# Designing a minibinder against a Flavobacterium HutD family protein

The target is a HutD family protein from an unclassified Flavobacterium.

Target sequence: MKIHIISLEQLKPNLWAGGSTYQYYLYPSNSSYAEKDFLFRISSATIEQSPSVFTQFQGYTRYLSMLDNTLDVTINESAQHFEKQQIFLFDSNDTVVSTSLGTDFNWMIHKSIKQHHLEITKQSQQSNNPFILLFALEAVEIAIQEQIYNLEKSSCIVIENPEKTTLRLNFDTSLIFMTLTI

Starting binder: MSEEEEKREEEIEEIEFALEILAEMQALAKYLQKRGEEKKAKIVLRKMKGLVKWVREQSKDLGIPLN

Predicted complex (target, then binder):
Amino acid sequence: MKIHIISLEQLKPNLWAGGSTYQYYLYPSNSSYAEKDFLFRISSATIEQSPSVFTQFQGYTRYLSMLDNTLDVTINESAQHFEKQQIFLFDSNDTVVSTSLGTDFNWMIHKSIKQHHLEITKQSQQSNNPFILLFALEAVEIAIQEQIYNLEKSSCIVIENPEKTTLRLNFDTSLIFMTLTI
Amino acid sequence: MSEEEEKREEEIEEIEFALEILAEMQALAKYLQKRGEEKKAKIVLRKMKGLVKWVREQSKDLGIPLN
């Protein structure tokens, strides 16, 4: 079992015309976003221009949440609205434009991964998934089994659990809880 | 300013104007939906989809990254 802790301060953003993107985690580690040969990716973007047109590519499921603002999007031929920290689930090949400004959270998952879950919750969790991921919406104390982790806002924990050990997770405030099965 | 720089600036300006149009079209589609005019809203949304595809194609040609 490996536990990775990634804080925002450790990251250099990729700059683009409408904002900046911080890559928290990319799996496998020898893959790249540009090559689209990764299985899953965790990122956060700061959107500074409205509107913004999303990249469109094949083969991924996307979870997106605005962390500090509402989300107004047009996806294909549908206008949708999400409140702060509500989840927008869509396909990487959808045609998407957003008029929202602010900071978002992105989880991209290759469609070969059949089982994945994301929820924003403060409820204790129990999981034996080979990947368990946590993103701190606010400063949070996280207990994984008997180990205590104090995360700052916008920090991420990635647990590689290849032996599928059942882990108990407790946290004192809401965070983004994620699991996937390879 | 070189001819190449002028052409690039004009292309960027066209993309920026298309983005302004997209913002107005999204606002119009939301307004029409609130009024229960779903057929009209759908026409607007269909036209937006075409313009978004155009913006992506033009940005790829200019090397301008999008979200």

None of these binders has been made or tested, and all structures and binding effects are computed predictions.

## The binder's first helix and its neighbors

In the starting design, our first reference, binder Lys30 in helix 1 forms a salt bridge with target Asp72. What does Lys30Phe do?

Result: The mutation is predicted to be beneficial, and the mutant becomes the reference. Phe30 lies against target Asp72, Ala79 and Gln80, while binder Gln26 gains hydrogen bonds to the target backbone. Covering this patch with a ring may be worth more than an exposed charge pair.

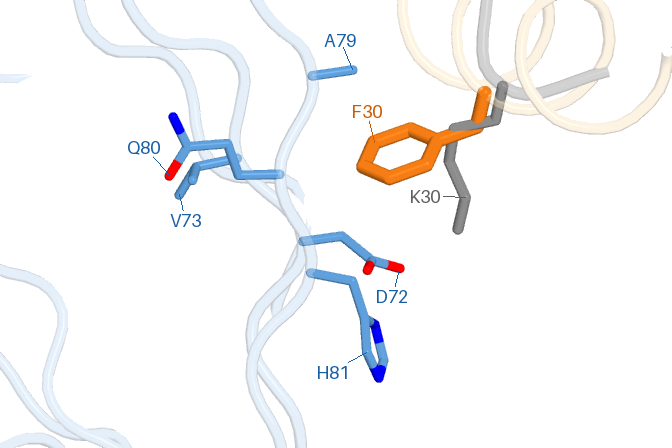
Lys30Phe near target Asp72, Ala79 and Gln80, with the old side chain gray, the new one orange and target residues blue. The close-ups each come from a single predicted structure, whose polar contacts are dashed; only those that persist from model to model count as bonds in the text.

Binder Leu22 grazes target Pro51 and Val53, and Arg56 in helix 2 hydrogen-bonds to target Gln56. How does Leu22Ala + Arg56Thr fare?

Result: The pair is predicted to be strongly deleterious, leaving no reliable binding arrangement. Both side chains shorten and may lose their reach, but neither can be blamed individually.

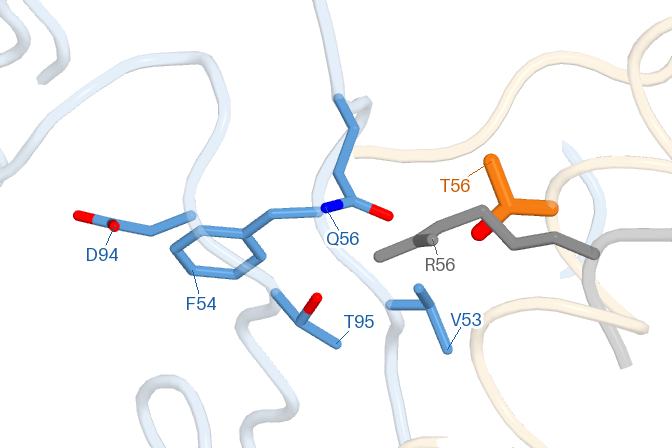
Arg56Thr near target Phe54 and Gln56.

Binder Ala23 rests against target Pro51. What happens with Ala23Lys?

Result: This change is predicted to be beneficial and is carried forward. Lys23 still meets Pro51, perhaps covering the ring better with its long hydrocarbon stem, though the contacts offer no clear explanation.

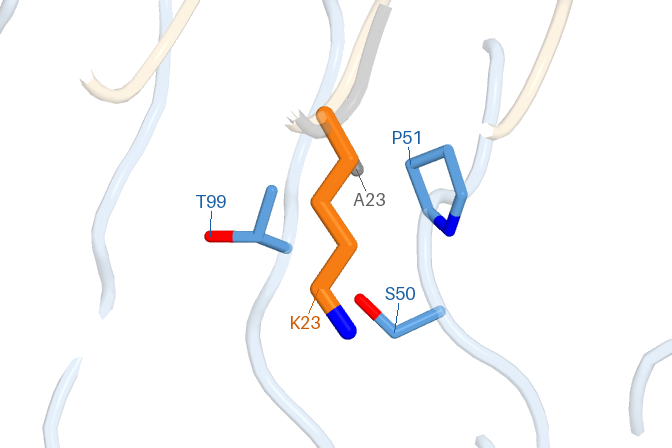
Ala23Lys near target Ser50 and Pro51.

## The binder's tail and both helices

Pro65, in the binder's C-terminal tail, leans on target Trp16. Does Pro65Thr matter?

Result: The predicted effect is neutral, so Pro65 stays. Threonine also touches Trp16, suggesting that this contact does not need a proline ring.

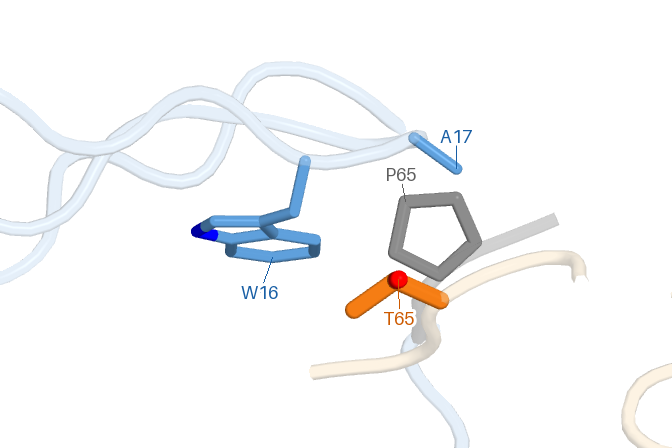
Pro65Thr beside target Trp16 and Ala17.

Binder Gln33 hydrogen-bonds to the backbone of target Ala79, and Val52 in helix 2 sits against target Thr95. What about Gln33Thr + Val52Glu?

Result: This mutant is predicted to be severely deleterious, with no dependable model of the complex. Threonine may be too short for the hydrogen bond, or glutamate may bring charge into a largely nonpolar spot.

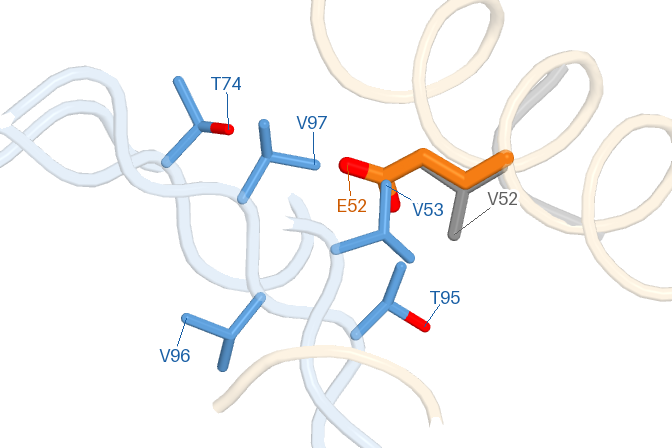
Val52Glu overlaid on the reference pose, near target Val53, Thr95 and Val97.

Binder Lys23 touches target Pro51, while Phe30 covers target Asp72, Val73, Ala79 and Gln80. What follows from Lys23Glu + Phe30Ser?

Result: Together they are predicted to be strongly deleterious, and the binder's placement becomes uncertain. Serine cannot cover what the ring did, although the charge reversal at 23 could also contribute.

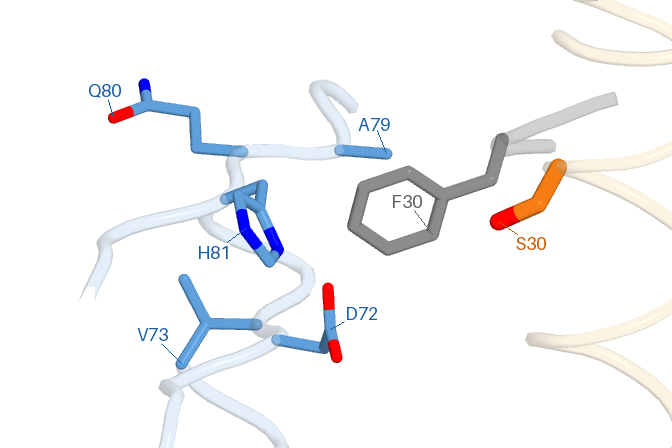
Phe30Ser near target Asp72, Val73, Ala79 and Gln80.

Binder Leu45, in helix 2, contacts target Thr74, Glu77 and Ser78. How does Leu45Ser compare?

Result: It is predicted to be deleterious and is dropped. Ser45 reaches only Glu77, and binder Gln26 stops packing against target Thr74. A small polar side chain probably leaves this surface underfilled.

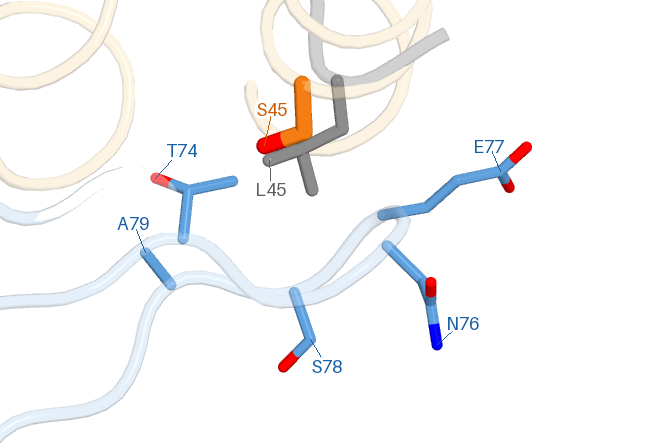
Leu45Ser near target Thr74, Glu77 and Ser78.

Binder Pro65 still rests on target Trp16. What would Pro65Phe do?

Result: This mutation is predicted to be neutral, and the reference stands. Phe65 keeps the Trp16 contact, but an aromatic partner apparently adds little.

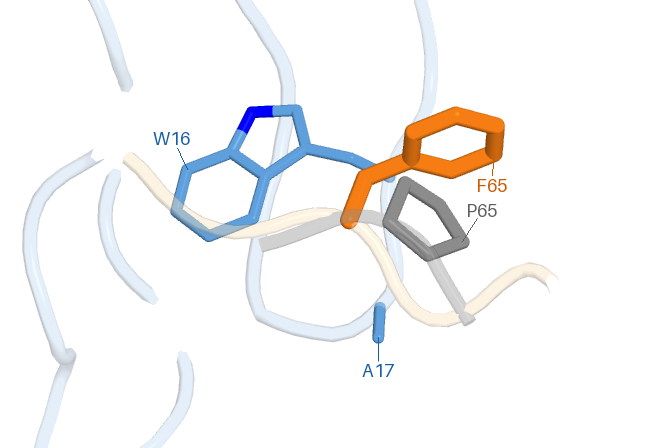
Pro65Phe beside target Trp16 and Ala17.

Binder Leu22 only brushes target Val53, and Pro65 lies on target Trp16. What comes of Leu22Phe + Pro65Lys?

Result: The combination is predicted to be deleterious and is set aside. Phe22 reaches target Pro51, Thr74, Val97 and Thr99, and Lys65 keeps Trp16 while forming a backbone hydrogen bond with target Ala17. However, binder Gln26, Phe30 and Gln33 lose contacts. The new ring may displace helix 1, but its effect is not isolated.

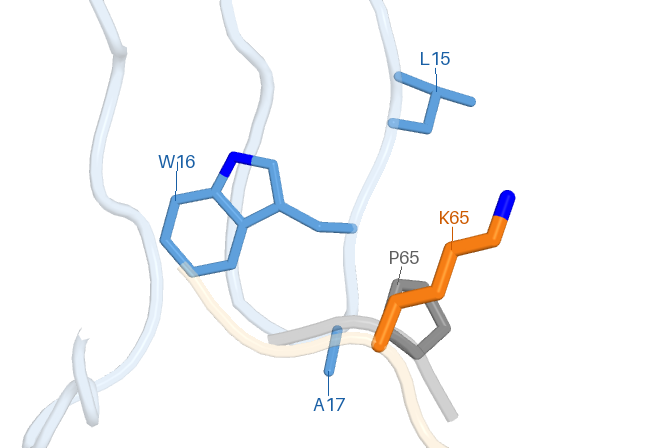
Pro65Lys near target Leu15, Trp16 and Ala17.

## The binder's second helix and its neighbors

Binder Arg46 forms a salt bridge with target Glu77, and Lys49 lies against target Asn76 and Thr95. What is the effect of Arg46Leu + Lys49Phe?

Result: The prediction is deleterious, so both original residues stay. The replacements touch the same target residues, but the salt bridge disappears. This polar edge may be poorly suited to hydrophobic side chains.

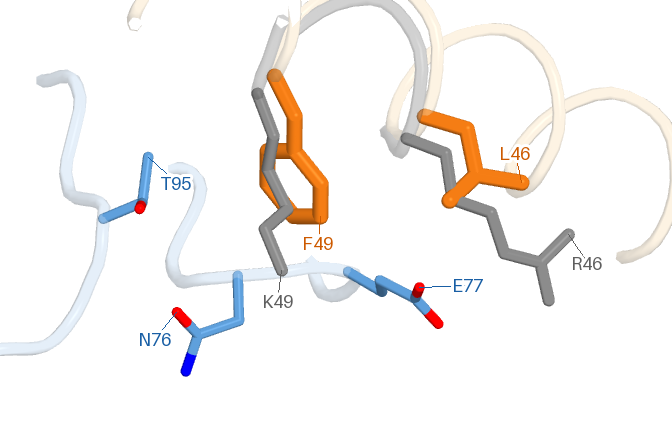
Arg46Leu + Lys49Phe near target Asn76, Glu77 and Thr95.

Binder Arg46 pairs with target Glu77, and Val52 meets target Thr95. How about Arg46Asn + Val52Trp?

Result: This pair is predicted to be severely deleterious, yielding no trustworthy bound structure. Tryptophan may be too large for valine's space, and asparagine also gives up the charge pair.

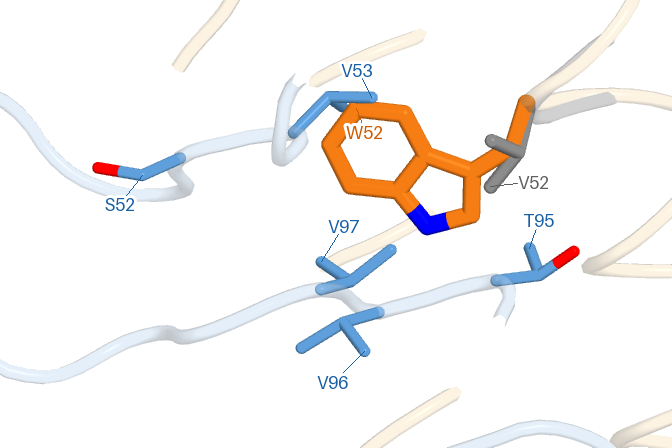
Val52Trp overlaid on the reference pose, near target Val53, Thr95 and Val97.

Binder Leu45 touches target Thr74, Glu77 and Ser78. Arg56 contacts target Val53 and hydrogen-bonds to the backbone of target Gln56. What does Leu45Phe + Arg56Asn bring?

Result: The mutant is predicted to be beneficial and takes over as the reference. Phe45 touches only Glu77 here, while Asn56 hydrogen-bonds to the backbone of target Phe54 and Gln56 and rests on target Thr55. A compact amide may suit this exposed backbone, though the credit cannot be divided between the mutations.

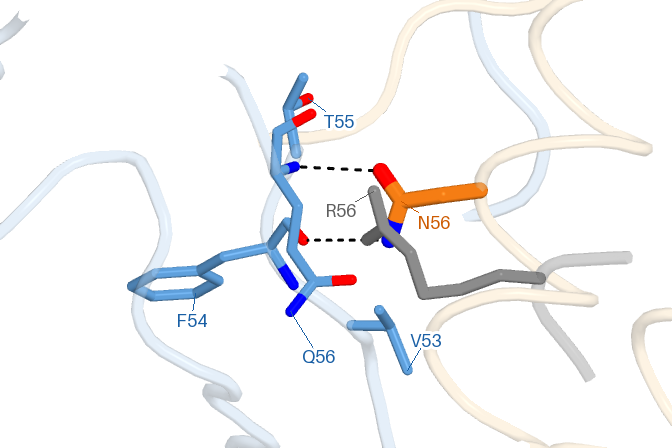
Arg56Asn near target Phe54, Thr55 and Gln56.

## Around the target's Pro51–Gln56 loop

Binder Leu19, in helix 1, contacts target Pro51 and Val53. The terminal Asn67 nestles against target Trp16, Ile47 and Phe54, hydrogen-bonding to target Thr55, Arg62 and Asp104. What happens with Leu19Met + Asn67His?

Result: These mutations are predicted to be deleterious and are not kept. Both new residues reach target Ser52, and His67 gains a backbone hydrogen bond with Val53 but loses the one to Arg62. Binder Gln26 and Phe30 slip off target Thr74. These mixed changes do not clearly explain the decline.

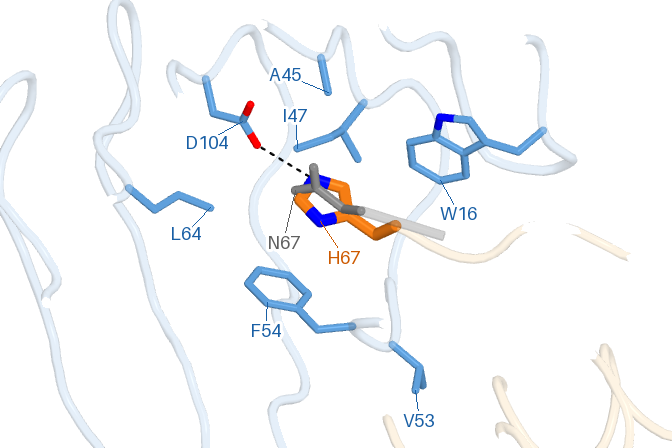
Asn67His near target Trp16, Ile47, Phe54 and Asp104.

Binder Val52 now touches target Val53 and Thr95. What does Val52Glu do alone?

Result: By itself it is predicted to be strongly deleterious, with no credible docking. Burying a carboxylate here is probably costly, which could also account for the Gln33Thr + Val52Glu outcome.

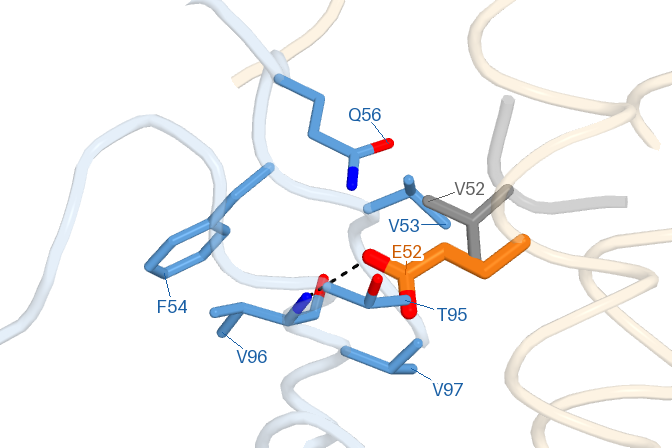
Val52Glu near target Val53, Thr95 and Val97.

Binder Leu19 still lies on target Pro51 and Val53, and Asn67 sits by target Trp16, Ile47, Phe54 and Asp104. How does Leu19Met + Asn67Lys fare?

Result: This combination is predicted to be beneficial, giving a new reference. Met19 adds target Ser52. Lys67 keeps the hydrophobic neighbors, makes backbone hydrogen bonds with target Val53 and Thr55, and forms a salt bridge with Asp104. The histidine mutant also carried Met19, so lysine makes the difference between them. Its stem and charged tip seem to fit this pocket despite the positive target Arg62 nearby.

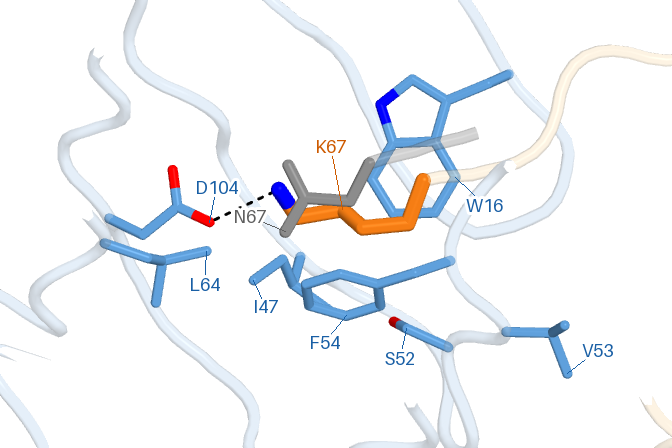
Asn67Lys near target Trp16, Ile47, Phe54 and Asp104.

Binder Lys23 contacts target Ser50 and Pro51, and Lys42 in helix 2 touches target Glu77. Does Lys23Arg + Lys42Arg change anything?

Result: The exchange is predicted to be neutral, and the lysines remain. Arg23 touches only Pro51, while Arg42 forms a salt bridge with Glu77. The changes may offset each other, or each may matter little.

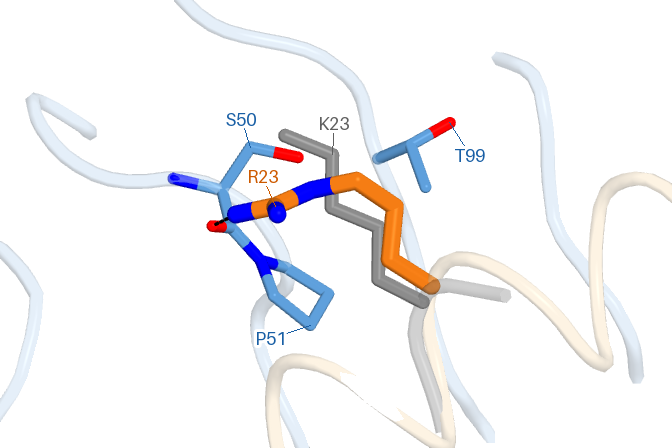
Lys23Arg near target Ser50 and Pro51.

Binder Leu66, in the tail, rests on target Val53 and Thr55. What does Leu66Val do?

Result: The mutation is predicted to be strongly deleterious and is discarded. Val66 keeps Thr55 and gains a backbone hydrogen bond to it, but no longer reaches Val53. Binder Asn56 also loses its hydrogen bonds to the target backbone. Leucine's extra length may hold this whole corner in place.

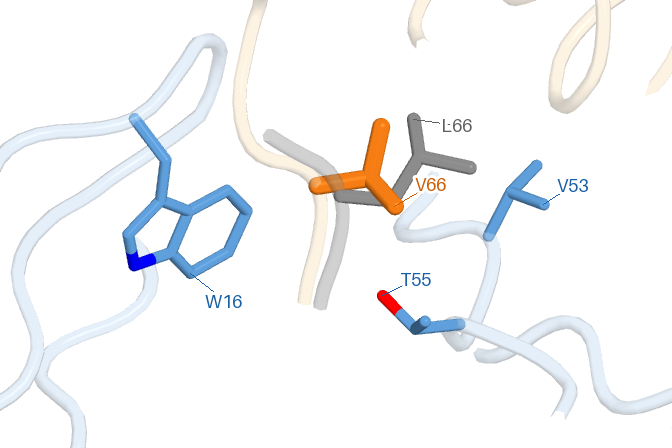
Leu66Val near target Trp16, Val53 and Thr55.

## The whole interface

The best design carries Leu19Met + Ala23Lys + Lys30Phe + Leu45Phe + Arg56Asn + Asn67Lys. It is predicted to bind far better than the start, with a confidently modelled interface.

Final binder: MSEEEEKREEEIEEIEFAMEILKEMQALAFYLQKRGEEKKAKIVFRKMKGLVKWVNEQSKDLGIPLK

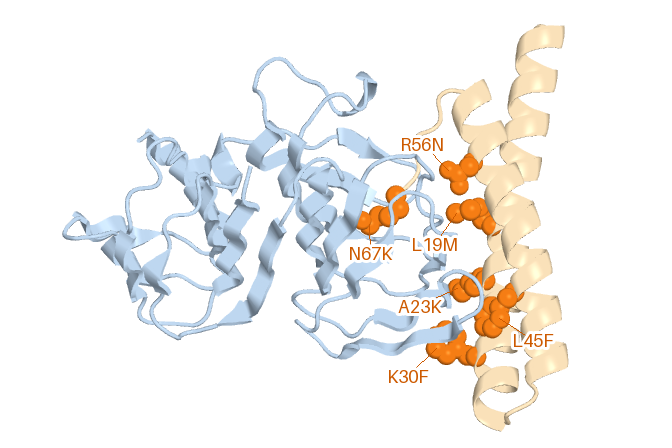
The final complex, with the target pale blue, the binder pale orange and the mutated side chains as orange spheres.

On helix 1, the predictions favor an aromatic ring at 30 over target Asp72, Ala79 and Gln80, and a long, positive side chain at 23 beside target Pro51. Binder Gln26 and Gln33 supply hydrogen bonds throughout the accepted designs.

On helix 2, they favor a large hydrophobic residue at 45, where phenylalanine finally spans target Thr74 and Asn76 through Ala79. A compact nonpolar residue suits 52, and asparagine at 56 appears to suit the target's loop backbone. In the tail, they favor leucine at 66 against target Val53 and lysine at 67 reaching target Asp104, while 65 accepts threonine or phenylalanine.

The clearest things to avoid are glutamate at 52, serine at 45 and valine at 66. Paired mutations also warn, less certainly, against serine at 30, tryptophan at 52, phenylalanine at 22 and hydrophobic replacements at 46 and 49.